Client: Which surface of the target does this nanobody cover?

Consultant: It covers a largely helical patch of an ArnR1-like winged helix-turn-helix domain-containing protein, where hydrophobic side chains lie among lysines. All structures and outcomes here are computed, not measured.

Client: These are the sequences, numbered sequentially along each chain, without an antibody numbering scheme.

Target: MLLTEFEKTILLSLFILAKGSTRRSVKLELLLSKFPIRHRKMVKQYLEGLVKGGYLSRKGDSFSINNDALKVISNYLVKGPRARL

Starting nanobody: DVQLVESGGGLVQAGGSLRVSCAASGRISSDYAFGWFRQAPGKEREFVAAIFEAVGFTYYADSVKGRFTISRDSAKNTVYLQMNSLKPEDTAVYYCAARPVNPFNRFGGLGSSYYWGQGTQVTVSS

Modelled complex:
């Protein structure tokens, strides 16, 4: 299942806010505060999709990344959108 | 704007150790992730290790886990790959790569380019 670049941005944002941990939850309001107001409705919609897609766990108003999200983030961190020699 | 220079490659016998270094210069910040890649003759380049010190993140390919250690000296803007228990299969040109990863900076979002070094040869004899 391919994730959009915006979905990867959300995953990376959660990863950084969670200090790289899959055990630390991030409150929705903290995540939203990192995005322009005009994008926040779309961020909320993508978060619902990422939970349904099995990349995030939700506890009330907080989200945590899981191991599938960590694989996406790790691959992105090392390969980037276009890796060349 | 960012330049990477690898050093420390060489010839080593199987079971030995070697440390390769990646000196970074230019506009480097704590928001950069660094990686080591390698390419053996006739093979595709493969991921070896990554470090993103801003969140204390390190990650290794399964083939090197437990034998290789990536580290960063931020004062020297240098990234190291300590390679222990070397095998002939580790023979490759080792490349350093860097990229900005701050998603909160609208100028340096996910579309940022990777920077690459020229590579350093590591040869492990049996």
């Amino acid at each position: 299942m391919l994730l959009t670049e915006f979905e990867k941005t959300i995953l990376l944002s959660l990863f950084i806010l969670a200090k790289g941990s899959t055990r630390r939850s991030v409150k929705l309001e903290l995540l939203l505060s990192k995005f322009p107001i005009r994008h926040r409705k779309m961020v909320k919609q993508y978060l619902e999709g990422l939970v349904k897609g099995g990349y995030l766990s939700r506890k009330g108003d907080s989200f945590s990344i899981n191991n599938d999200a960590l694989k996406v983030i790790s691959n992105y961190l090392v390969k980037g959108p276009r890796a060349r020699l | 704007d960012v330049q990477l220079v690898e050093s420390g490659g060489g010839l080593v016998q199987a079971g030995g150790s070697l440390r390769v270094s990646c000196a970074a210069s230019g506009r480097i910040s704590s928001d950069y992730a660094f990686g080591w890649f390698r390419q053996a003759p006739g093979k595709e380049r493969e991921f070896v290790a990554a470090i993103f010190e801003a969140v204390g993140f390190t990650y290794y390919a399964d083939s090197v886990k437990g034998r290789f250690t990536i580290s960063r000296d931020s004062a020297k803007n240098t990234v190291y790959l300590q390679m222990n228990s070397l095998k002939p299969e580790d023979t490759a040109v080792y490349y350093c790569a860097a990229r900005p990863v701050n998603p909160f900076n609208r100028f340096g979002g996910l579309g940022s380019s990777y920077y690459w070094g020229q590579g350093t040869q590591v040869t492990v004899s049996s």

The baseline is the best design so far. What does the first step, R106K/L110P in CDR3, do?

Consultant: Binder R106 has no stable contact, while L110 rests against target E5, K8, T9 and Y76 and makes a backbone hydrogen bond with Y76. The pair scores level with the baseline and is not kept. K106 stays free, P110 touches only target K8, and binder R99 loses its hydrogen bond to Y76, so those lost contacts seem dispensable.

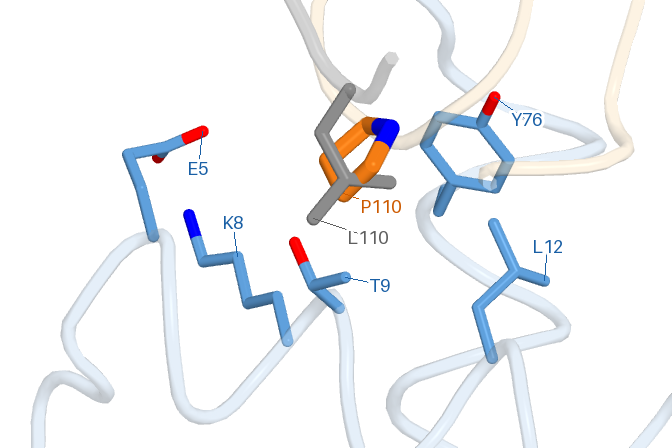
L110P near target E5, K8, T9 and Y76, with the old side chain gray, the new one orange and target residues blue. Throughout, dashed lines are the polar contacts of just the one model drawn; the text counts only contacts that most of the models share.

Client: What about A33T/R99Q?

Consultant: Binder A33, in CDR1, makes no lasting contact; R99, in CDR3, leans on target Y76 and hydrogen-bonds to it. This scores below the baseline, with no reliable pose. Glutamine lacks arginine's reach and charge, but either edit could be responsible.

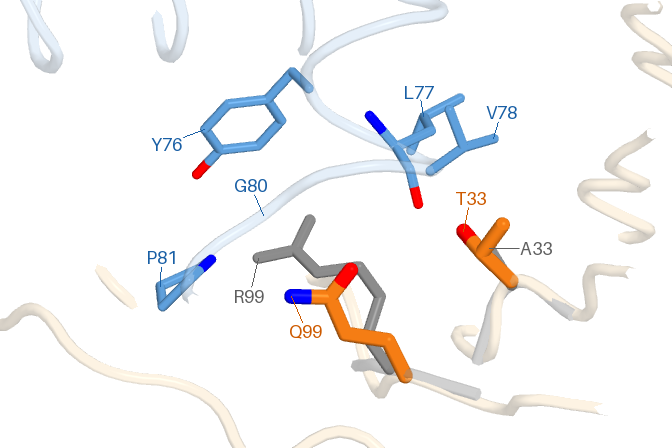
A33T/R99Q with target Y76, L77 and V78.

Client: And L110P/Y114L?

Consultant: Binder L110 lies against target E5, K8, T9 and Y76. Y114, also in CDR3, hydrogen-bonds to the backbone of target L77 and V78 and touches G80. The result ties with the baseline, which stays. Leucine cannot make tyrosine's side-chain hydrogen bonds, but the pose is too uncertain to show what replaces them.

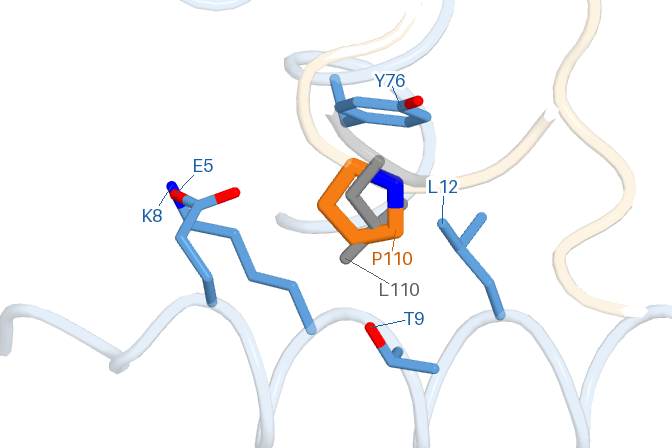
L110P beside target K8, T9 and Y76.

Client: How does F104K fare?

Consultant: This CDR3 phenylalanine nestles against target S13, I16, L17 and K34. Lysine scores below the baseline and yields no trustworthy pose. A positive charge probably suits neither the hydrophobic I16 and L17 nor the like-charged K34.

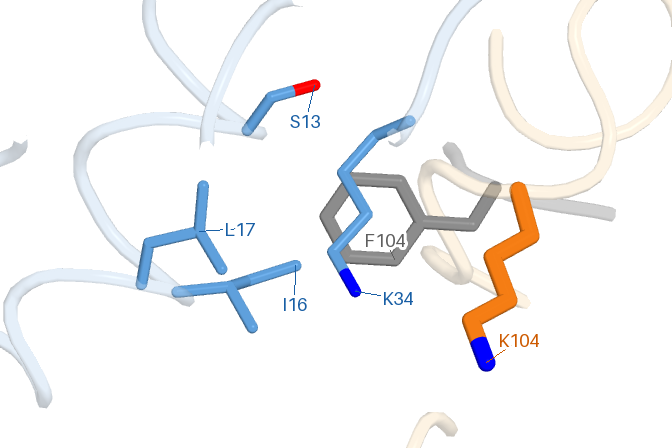
F104K among target S13, I16, L17 and K34.

Client: What happens with G111D?

Consultant: Binder G111, in CDR3, only grazes target Y76 and P81. Aspartate scores about the same as the baseline and is dropped. Its placement is unresolved, so no contact explains the result.

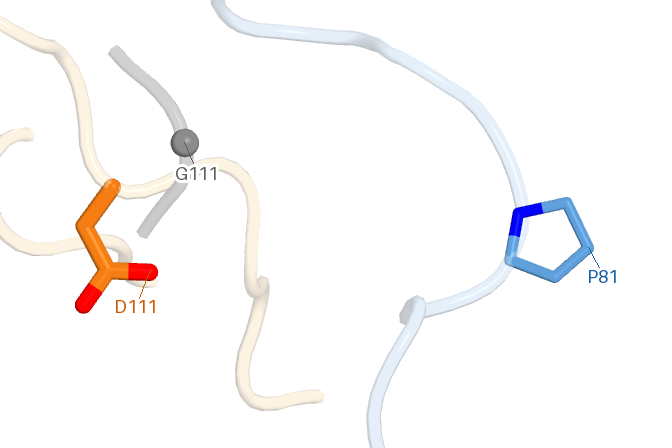
G111D near target P81.

Client: Suppose the edits are F57N/R99Q?

Consultant: Binder F57, in CDR2, covers target F15, S74 and L77, and R99 bonds to target Y76. Together the edits score below the baseline, without a dependable pose. A small polar asparagine is plausibly a poor cover for F15 and L77, though R99Q could also account for the drop.

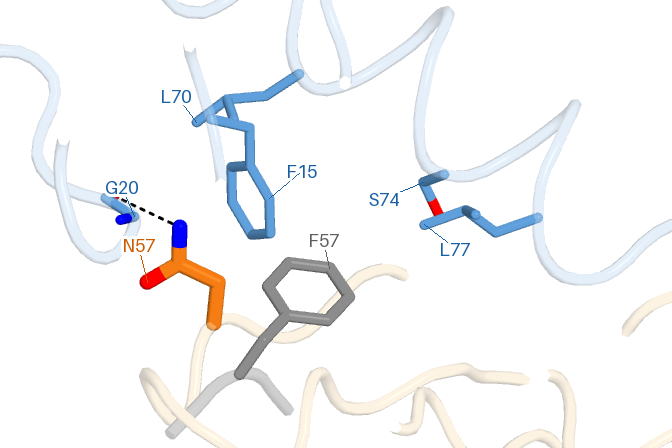
F57N facing target F15, S74 and L77.

Client: What about L110F/Y114R?

Consultant: Binder L110 sits by target E5, K8, T9 and Y76, and Y114 bonds to the backbone of target L77 and V78. The variant scores neither above nor below the baseline and is set aside. Its pose is uncertain, but another tie suggests neither original side chain is essential.

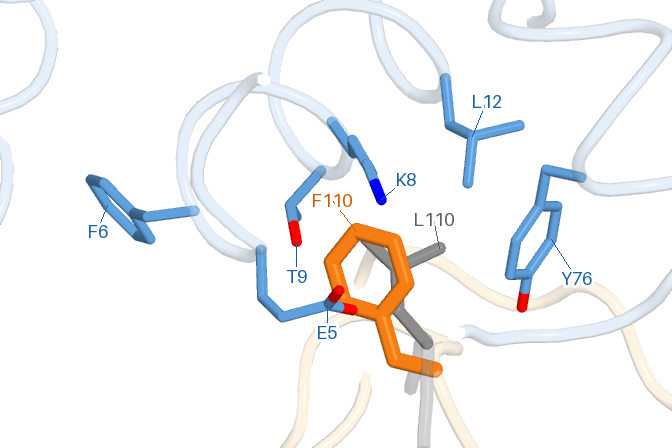
L110F beside target E5, K8, T9 and Y76.

Client: And R99A by itself?

Consultant: It removes the binder side chain that touches and bonds to target Y76. Alanine scores below the baseline, and no convincing pose emerges. This isolates the arginine as useful, perhaps for its reach or charge, since the first step loses that particular bond at no apparent cost.

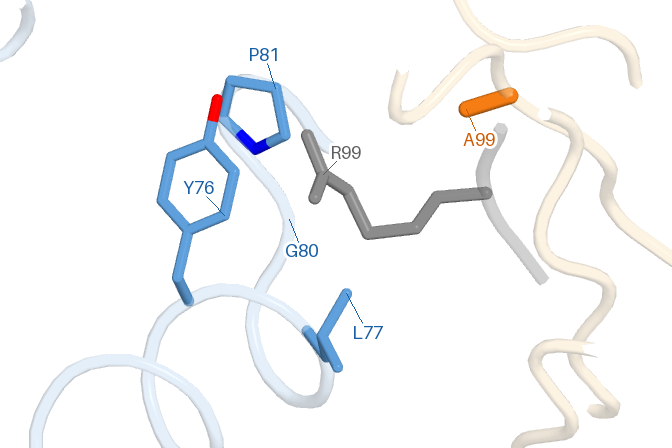
R99A near target Y76, L77 and G80.

Client: What does Y114N do?

Consultant: It replaces the binder tyrosine that bonds to the backbone of target L77 and V78 and touches G80. This scores above the baseline and takes its place. N114 hydrogen-bonds to the backbone of target K79, and the pose shifts. Binder A33 and F52 gain target L77, and framework F37 gains K79. Meanwhile binder R45 leaves target L85, F47 leaves V78, and R99 loses its earlier bond to Y76. The shorter side chain may let the nanobody settle more snugly.

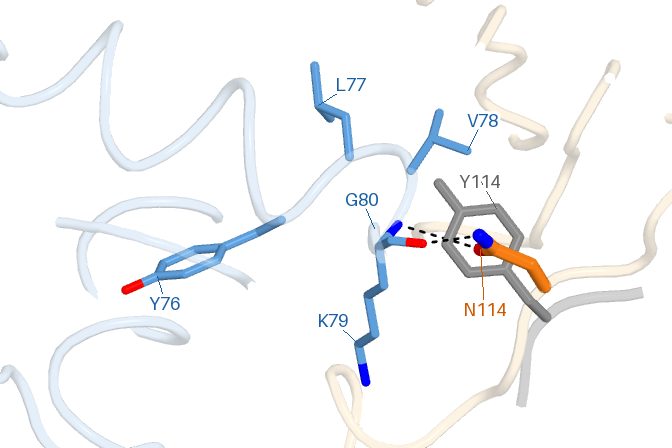
Y114N alongside target L77, V78, K79 and G80.

Client: From there, what about G108P/N114A?

Consultant: Binder G108, in CDR3, has no persistent contact, and N114 holds the target K79 backbone. The pair scores far above the baseline and is carried forward. P108 just brushes target T9. A114 and framework W116 now lie against target K79, while binder F52 loses target F15. Proline may stiffen the loop, and alanine may fit against lysine's hydrocarbon stem, but their shares cannot be separated.

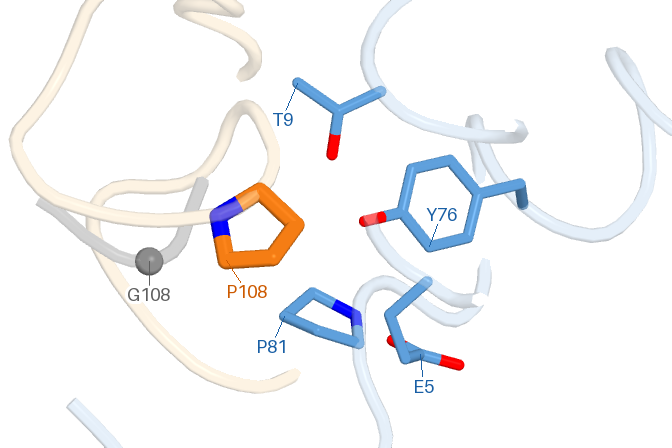
G108P near target T9, Y76 and P81.

Client: How about R106L/F107Y?

Consultant: Neither CDR3 residue keeps a regular hold on the target. The design scores far below the new baseline. Yet L106 reaches target S13 and I16, and Y107 meets target F35, P36 and H39, hydrogen-bonding to H39. These contacts do not explain the loss; more contact need not mean stronger predicted binding.

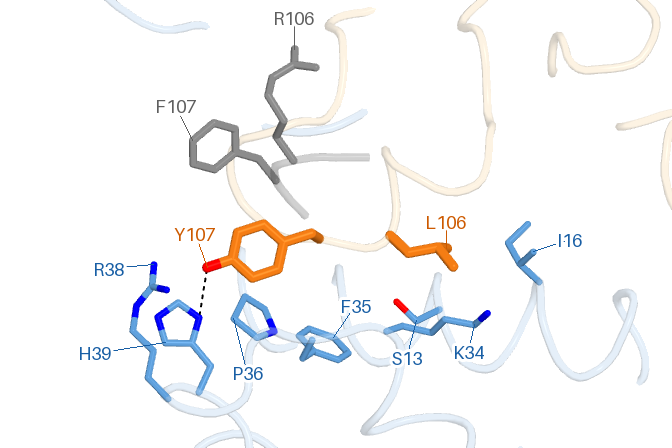
R106L/F107Y with target S13, I16, F35, P36 and H39, the old binder laid onto the new pose.

Client: And Y59K?

Consultant: In the baseline, this CDR2 tyrosine spans target L70, K71 and S74. With lysine, the design scores far below it. The pose moves, and K59 touches target V78 instead. Binder A33 loses target L77, F57 loses L70, and F47 trades S74 for V78, though F107 gains T9 and L110 gains Y76. The flat ring probably helps seat the nanobody on that helix.

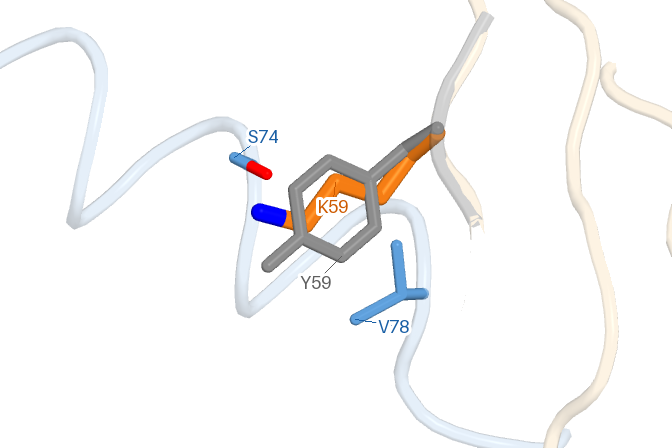
Y59K with target S74 and V78, the old binder laid onto the new pose.

Client: What comes of V101W?

Consultant: Binder V101, in CDR3, rests on target L77. Tryptophan scores far below the baseline, and its pose cannot be trusted. The large ring may crowd a spot that valine already fills.

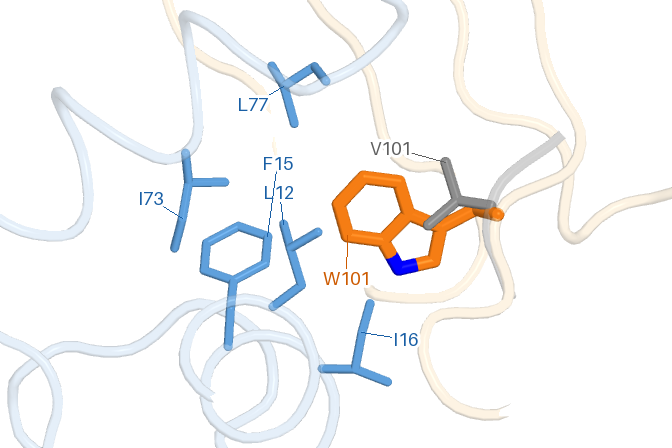
V101W near target L12, F15, I16 and L77.

Client: What about A33G/P108W?

Consultant: Binder A33 now touches target L77, and P108 skims target T9. This combination scores far below the baseline, with no clear pose. Glycine removes a methyl group from beside L77, and tryptophan swaps proline's constraint for bulk; either could hurt.

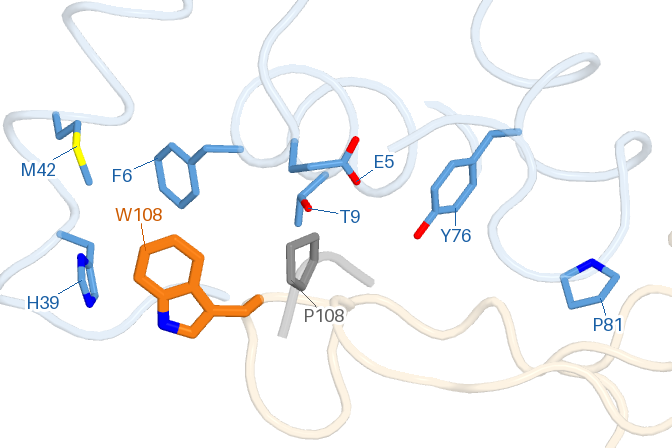
P108W near target T9, Y76 and P81.

Client: And S112P?

Consultant: Binder S112, in CDR3, has no consistent target partner. Even so, proline scores far below the baseline and leaves the pose undetermined. Contacts offer no explanation, though proline may force an unsuitable bend here.

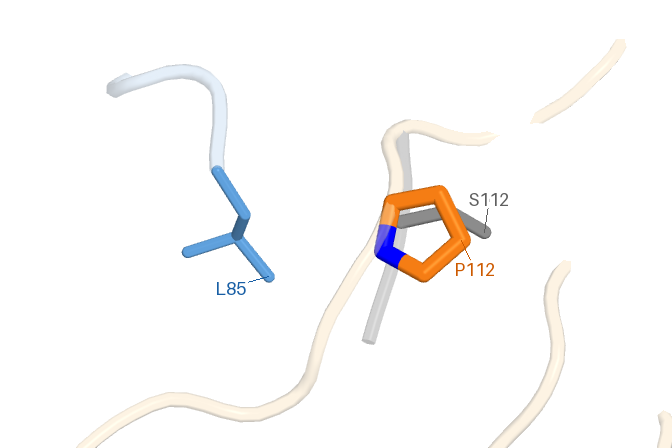
S112P near target L85, the variant laid onto the earlier design's pose.

Client: What does Y59I/R99Y give?

Consultant: Binder Y59 lies on target L70, K71 and S74. In the baseline, R99 hydrogen-bonds to the backbone of target Y76 and L77 and contacts V78 and G80. The edits score far below the baseline. In a shifted pose, I59 touches target S74 and V78, while Y99 meets L77, G80 and P81 and keeps only the L77 backbone bond. Binder A33 again loses L77, and F47 again slides from S74 to V78. The resemblance to Y59K suggests the missing ring matters, though R99Y may contribute.

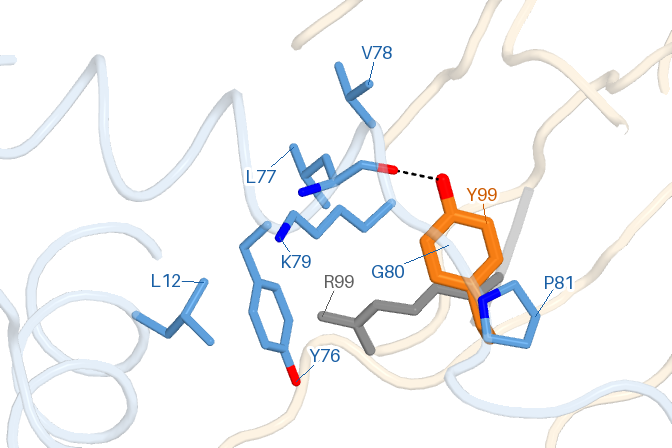
R99Y beside target Y76, L77, G80 and P81.

Client: Which design comes out best overall?

Consultant: The one carrying G108P/Y114A relative to the start. It scores far above the starting nanobody, and its predicted interface is moderately confident.

Final nanobody: DVQLVESGGGLVQAGGSLRVSCAASGRISSDYAFGWFRQAPGKEREFVAAIFEAVGFTYYADSVKGRFTISRDSAKNTVYLQMNSLKPEDTAVYYCAARPVNPFNRFPGLGSSAYWGQGTQVTVSS

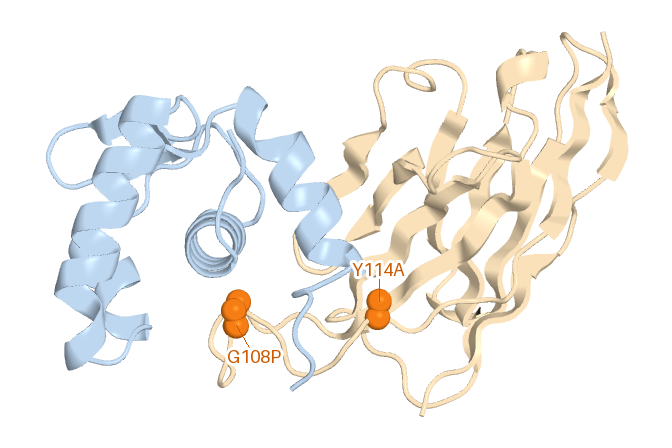
The final complex, with the target pale blue, the binder pale orange and the side chains changed by G108P/Y114A as orange spheres.

Client: So what does this target want from a binder?

Consultant: The predictions favor hydrophobic cover for target L77, supplied by binder A33, F52, F57 and a compact V101. Binder V55 and F57 cover target F15, P103 meets I16, and an aromatic F104 meets L17, although V55, F52 and P103 are never varied. They also favor tyrosine at binder 59, along target L70, K71 and S74, and arginine at binder 99, reaching the backbone of target Y76 and L77. A small residue at binder 114 joins F37 and W116 around target K79, and does best as alanine paired with proline at 108.

On the binder, the predictions argue against lysine at 59 or 104, tryptophan at 101, proline at 112, replacing R99, and the pair R106L/F107Y. Even loop positions that make no target contact cannot be assumed free to change.